Engineer: The target, a YbiH C-terminal domain-containing transcription regulator from Planctomycetales, presents a largely hydrophobic helical surface with charged and polar groups around it. How does a minibinder cover the one while accommodating the other?

Target: MDELQRWRMGFSIVGQVLFYYVNQPIVRLLIGPEAYEQLTVDILADHVTRFSLAAIGYSPPLLSAPEHLDAGEGAP

Starting binder: SSKPVFKEFVKRILDVLIEAEKNNSSIAELLLKIVKAFMEFLEEGREDGTLTDELLYKMIIAFLKVLFSILNGDDPKEIIEEFKEEYDN

Co-folded model of the target and the binder:
């Protein structure tokens, strides 16, 4: 990963964090207060971290396209 | 009047770095704890009404500095020393 890519990754992480900070009333309105209460700091931090690690190839993708298809991943 | 929210953020970051150096923690563990600390302090500052634009910018810069040091693979001892010199004296 080159230097400019590291900057963009850092900005992406900060951007996700700031989105929740700046837009809490809007997020609460969009998903409802009950769902919003479930978006704890622990859950959001875990999501942002997993998203970032997957983006740089340190972990597998969060959403696996063939998982719900069962085409090659099901038990034989 | 200002509260030492930034100083508390700095200390939380230092505690994470010191623990990681001691335990040989993974990049994933470090990143999670740093992101969590940032989100927690943003939430606290908004609830208190104490988070000024200037304080927010300071937290972002400190967060990015630590993040880039971790991604560079810098020695945790070096990161700790530089962070202390700049923010904790």
């Amino acid at each position: 990963m080159d230097e400019l890519q590291r900057w963009r990754m850092g900005f992406s992480i900060v951007g996700q964090v700031l989105f929740y900070y700046v837009n809490q009333p809007i997020v609460r309105l969009l998903i409802g207060p009950e769902a919003y209460e479930q978006l704890t700091v622990d859950i959001l931090a875990d999501h942002v971290t997993r998203f970032s690690l997957a983006a740089i190839g340190y972990s597998p993708p969060l959403l696996s396209a063939p998982e719900h298809l069962d085409a090659g991943e099901g038990a034989p | 009047s200002s509260k030492p929210v930034f100083k508390e953020f700095v200390k939380r970051i230092l505690d994470v770095l010191i623990e990681a150096e001691k335990n040989n923690s993974s990049i994933a563990e470090l990143l999670l704890k740093i992101v969590k600390a940032f989100m927690e302090f943003l939430e606290e500052g908004r609830e208190d009404g104490t988070l000024t634009d200037e304080l927010l910018y300071k937290m972002i810069i400190a967060f990015l500095k630590v993040l880039f040091s971790i991604l560079n693979g810098d020695d945790p001892k070096e990161i700790i020393e530089e962070f202390k010199e700049e923010y904790d004296n």

Analyst: It starts by laying its second and third helices across the site. All structures and binding effects here are model predictions, not experimental findings.

Engineer: Each step edits the reference, the best binder so far. What about Leu32 to Thr, Arg46 to Leu and Leu71 to Trp?

Analyst: Predicted binding is reduced. Previously, Leu32 rests on the target's Ala45, Asp46 and Thr49, Arg46 lies against its Tyr21 and hydrogen-bonds to its Gln24, and Leu71 grazes its Ile56. The variant has no reliable pose, so its contacts cannot explain the loss.

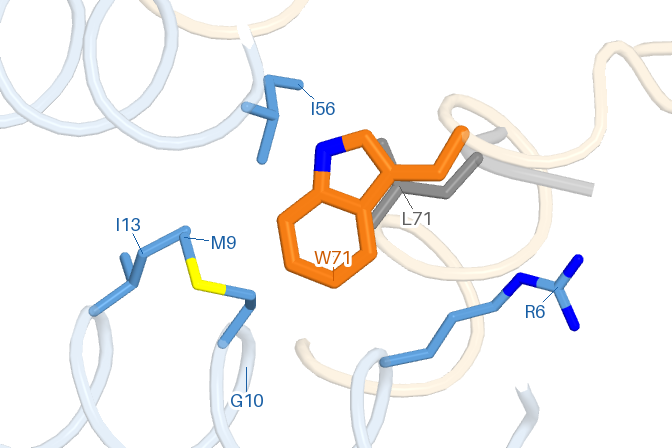
Leu71 to Trp near target Arg6, Met9 and Ile56, with the old side chain gray, the new one orange and target residues blue. These views use one predicted model apiece and draw its polar contacts as dashes; the text counts only contacts that most of the models share.

Engineer: And Arg46 to Tyr with Leu56 to Tyr?

Analyst: The pair is predicted to impair binding. Tyrosine lacks arginine's charge and flexibility, and adds bulk where Leu56 only brushes target Leu18, but the new placement is too uncertain to interpret.

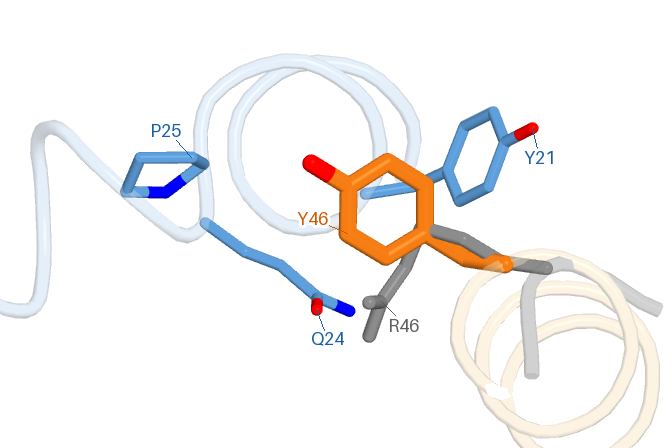
Arg46 to Tyr beside target Tyr21, Gln24 and Pro25.

Engineer: What about Arg46 to Ile with Asn72 to Glu?

Analyst: That is predicted to be damaging, again without a dependable pose. It replaces the hydrogen-bond partners of target Gln24 and Arg6, respectively. Every variant so far removes Arg46, suggesting that it matters, though it never changes alone.

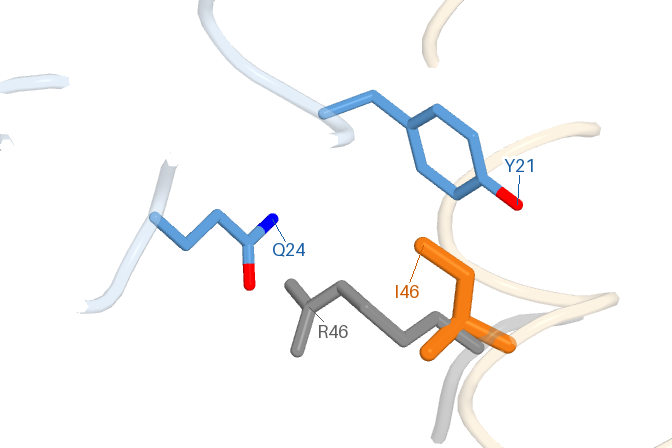
Arg46 to Ile beside target Tyr21 and Gln24.

Engineer: What follows from Ala28 to Pro, Val35 to Ile and Leu51 to His?

Analyst: Predicted binding is improved, and this becomes the reference. Pro28 settles against target Leu53 and Tyr58, where alanine hardly reaches the surface. Ile35, one carbon larger than valine, keeps target Ala45 and Val48 and adds Ile13 and Thr49. His51 largely withdraws from target Tyr21, which binder Leu56 now meets. Fuller hydrophobic packing may outweigh contacts lost at binder Leu31, but no edit can be credited individually.

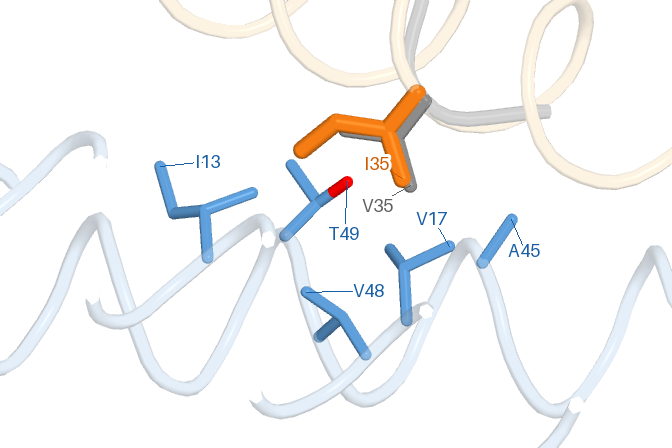
Val35 to Ile among target Ile13, Ala45, Val48 and Thr49.

Engineer: How does Leu32 to His fare alone?

Analyst: It is predicted to improve binding greatly and is carried forward. Leucine touches target Ala45 and Thr49, while histidine here keeps only Thr49, so the contacts don't explain the gain. A polar ring may suit the neighborhood of target Thr49 and Asp46 better.

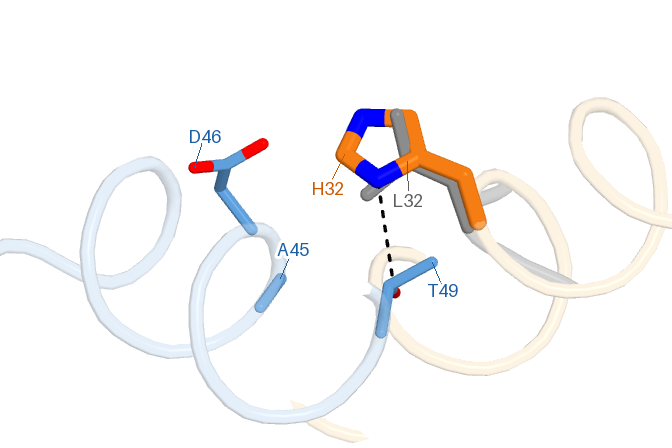
Leu32 to His beside target Ala45, Asp46 and Thr49.

Engineer: And Glu43 to Asp with Leu71 to Gln?

Analyst: Predicted binding is sharply reduced. The shorter Asp43 leaves target Val41. In the reference, Leu71 nestles against target Arg6, Met9 and Ile56, whereas polar Gln71 only skims the surface. Either loss of packing could contribute.

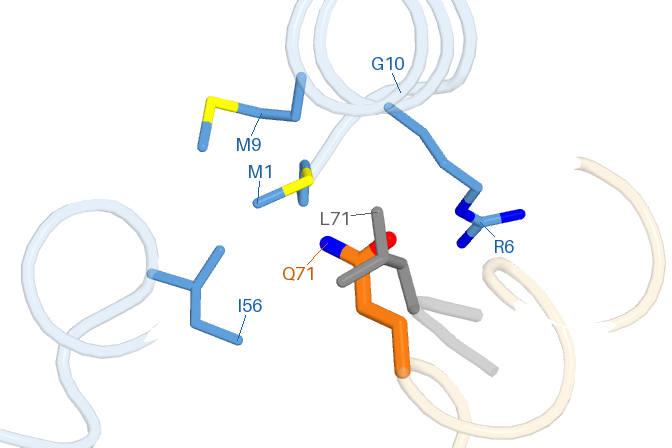
Leu71 to Gln near target Arg6, Met9 and Ile56.

Engineer: What if the binder takes Phe63 to Val and Phe68 to Val?

Analyst: Together they are predicted to be advantageous, and both join the reference. Val63 nearly loses target Val14, while Val68 keeps target Arg6 and Trp7 but gives up Glu3. Meanwhile, binder Phe38 reaches Val14, and binder Arg46 gains a hydrogen bond to the backbone of target Tyr21. Removing the bulky rings may let the helices seat better.

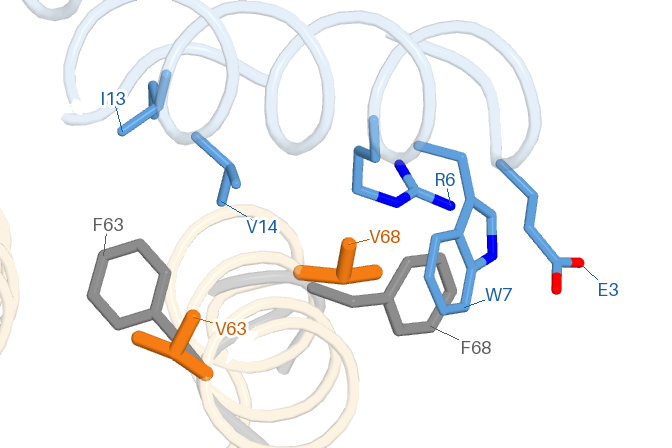
Phe68 to Val and Phe63 to Val with target Arg6, Trp7, Ile13 and Val14.

Engineer: What about Leu56 to Ile?

Analyst: Predicted binding is essentially unchanged, so the reference stays. Both isomers lie against target Tyr21, whose ring seems to accept either hydrophobic shape.

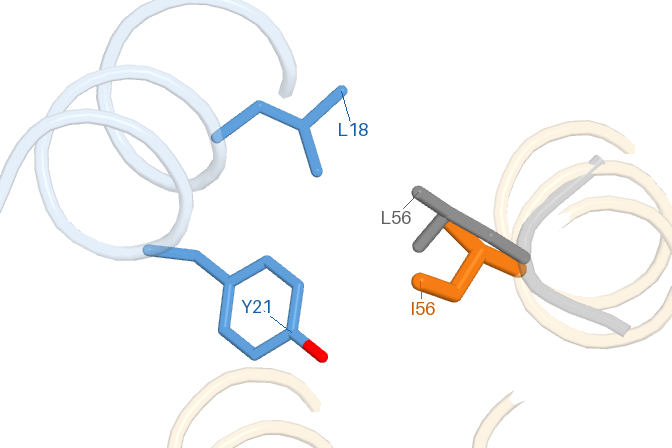
Leu56 to Ile near target Leu18 and Tyr21.

Engineer: And reversing a charge, Lys65 to Glu?

Analyst: The edit is predicted to be tolerated, but isn't kept. Lysine only brushes target Trp7 and glutamate makes no lasting contact, so charge probably matters little here.

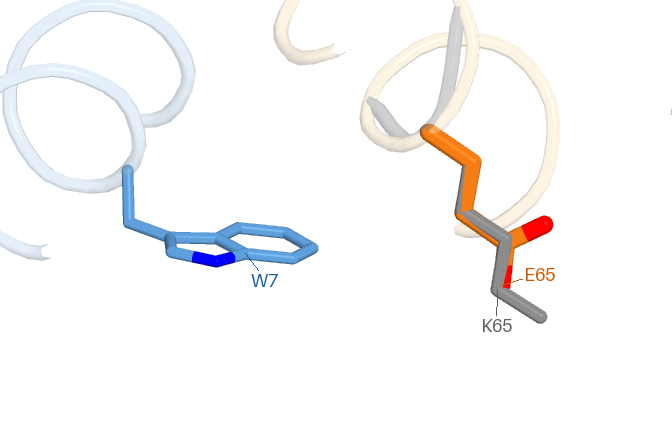
Lys65 to Glu near target Trp7.

Engineer: What does Glu40 to Ala do?

Analyst: It leaves predicted binding about level and isn't adopted. Alanine removes a negative charge near target Asp42 and just grazes target Val41. Any relief from repulsion may be small, or offset by binder Leu31 losing target Leu53.

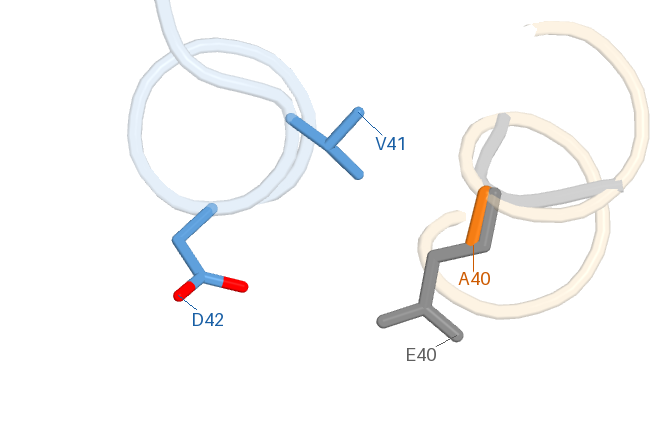
Glu40 to Ala beside target Val41 and Asp42.

Engineer: How about Glu43 to Asn, Asp48 to Ala and Asp75 to Thr?

Analyst: These are predicted to be tolerated, and the reference stands. Asn43 gives up glutamate's hydrogen bond to target Gln24 and most of its contact with target Val41, so those appear dispensable. Binder positions 48 and 75 have no stable target contact before or after.

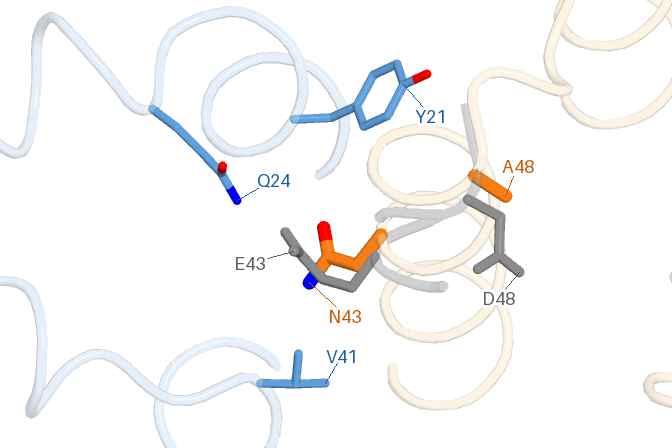
Glu43 to Asn and Asp48 to Ala, with target Tyr21, Gln24 and Val41.

Engineer: And Asp75 to Thr with Glu78 to Gln?

Analyst: Predicted binding hardly moves, so neither is retained. Both remove negative charges away from the interface. Binder Glu43 loses its bond to target Gln24, again at no evident cost.

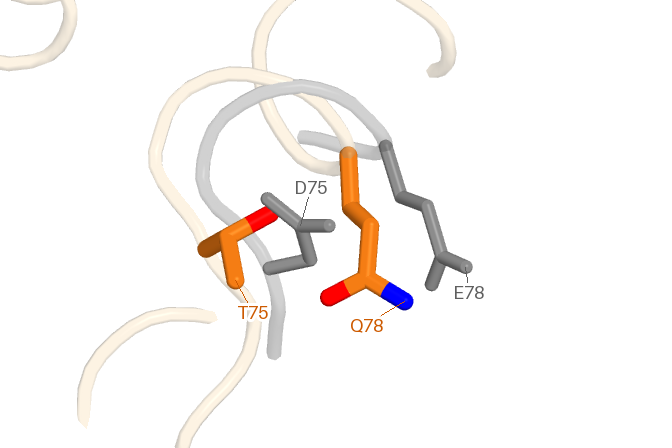
Asp75 to Thr and Glu78 to Gln, with no target residue close enough to draw.

Engineer: What comes of Asn24 to Gly, Lys65 to His and Glu82 to Lys?

Analyst: No real change in binding is predicted, and the reference holds. His65 leans on target Trp7 more fully than lysine, with no apparent benefit. The other edited positions stay clear of the target.

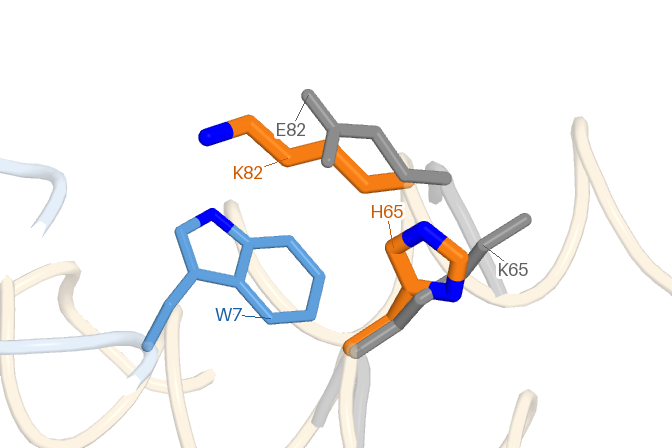
Lys65 to His and Glu82 to Lys, with target Trp7.

Engineer: What about Met39 to Leu, Glu43 to Pro and Leu56 to Gln?

Analyst: The combination is predicted to be very damaging and is dropped. Leu39 preserves methionine's contacts with target Val17, Leu44 and Ala45. Pro43 loses target Gln24 and Val41, and polar Gln56 leaves target Tyr21. Since Asn43 is tolerated, proline distorting the helix or the lost packing at position 56 seems likelier than the missing hydrogen bond.

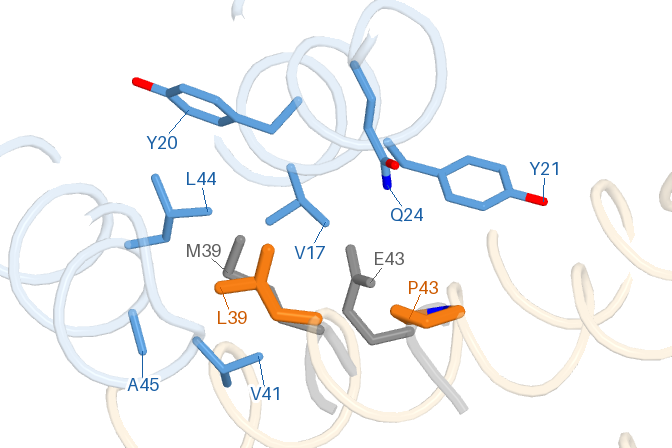
Met39 to Leu and Glu43 to Pro near target Val17, Tyr21, Val41 and Leu44.

Engineer: And Glu43 to Asp with Leu71 to Asn?

Analyst: They are predicted to impair binding severely, leaving the reference in place. Asp43 keeps target Val41 but loses Gln24. Asn71 keeps target Arg6 but loses Met9, and binder Arg46 loses its backbone hydrogen bond. Position 71 probably needs a hydrophobic side chain, although both polar replacements come with Asp43, which could share the blame.

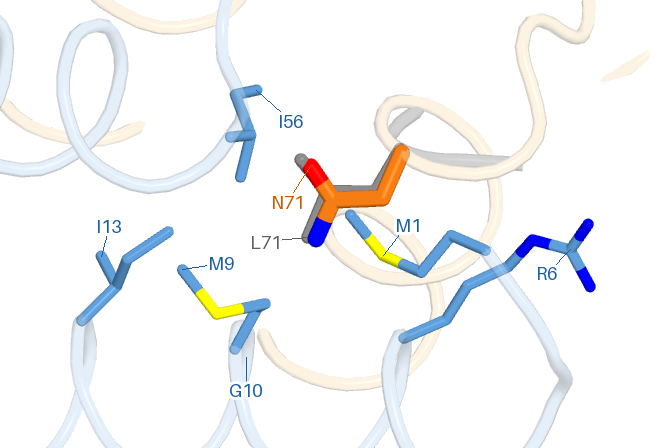
Leu71 to Asn near target Arg6, Met9 and Ile56.

Engineer: What happens with Leu64 to Lys?

Analyst: Predicted binding is greatly reduced. Leucine covers target Gly10, Phe11 and Val14. Lysine keeps Gly10 and Phe11, but both it and binder Phe38 lose Val14. Placing a charge against this nonpolar patch is probably costly.

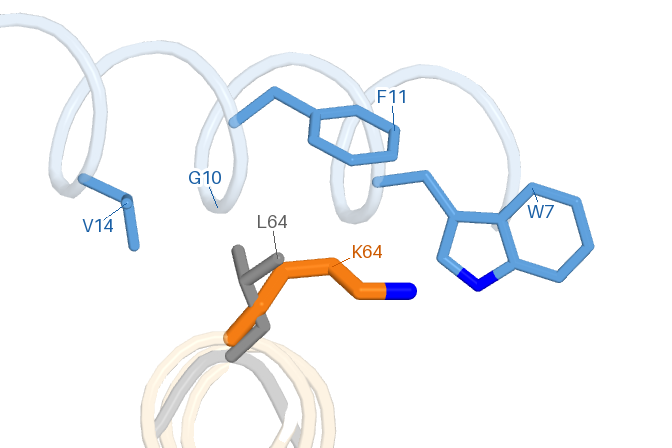
Leu64 to Lys among target Trp7, Gly10, Phe11 and Val14.

Engineer: Which design is best overall?

Analyst: The reference carrying Pro28, His32, Ile35, His51, Val63 and Val68. Its predicted binding is far better than the starting design's, with a confidently modelled interface.

Final binder: SSKPVFKEFVKRILDVLIEAEKNNSSIPELLHKIIKAFMEFLEEGREDGTHTDELLYKMIIAVLKVLVSILNGDDPKEIIEEFKEEYDN

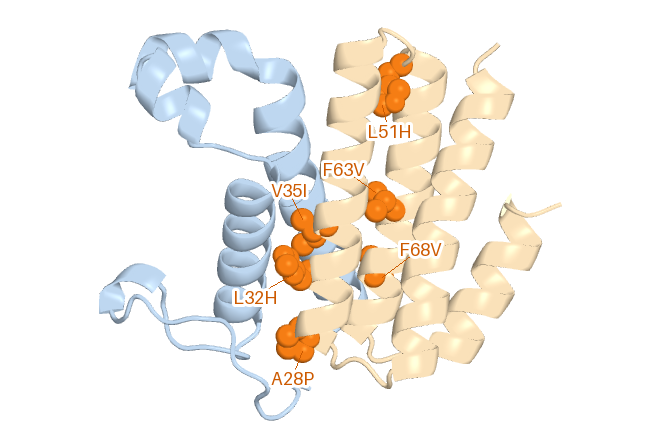
The final complex, with the target pale blue, the binder pale orange and side chains that differ from the start as orange spheres.

Engineer: What does this target want from a binder?

Analyst: The predictions favor a hydrophobic center, with binder Ile35, Phe38, Met39, Ile60, Leu64 and Leu67 covering the target's nonpolar face around Ile13, Val14 and Val17. At the margins they favor Pro28 against target Leu53 and Tyr58, leucine or isoleucine at 56 against target Tyr21, and probably Leu71 against target Met9. Valines at 63 and 68, changed together, are preferred to phenylalanines.

Polar groups suit the rim. Binder His32 near target Thr49 gives the clearest single gain, and Arg46 appears worth keeping for target Tyr21 and Gln24. Binder Lys36 pairs with target Asp42 and binder Asn72 with target Arg6, though neither is tested alone. The predictions argue against lysine at 64 and, less cleanly, polar residues at 56 or 71 and proline at 43. Charge changes at binder positions 40 and 65, or away from the interface, offer little.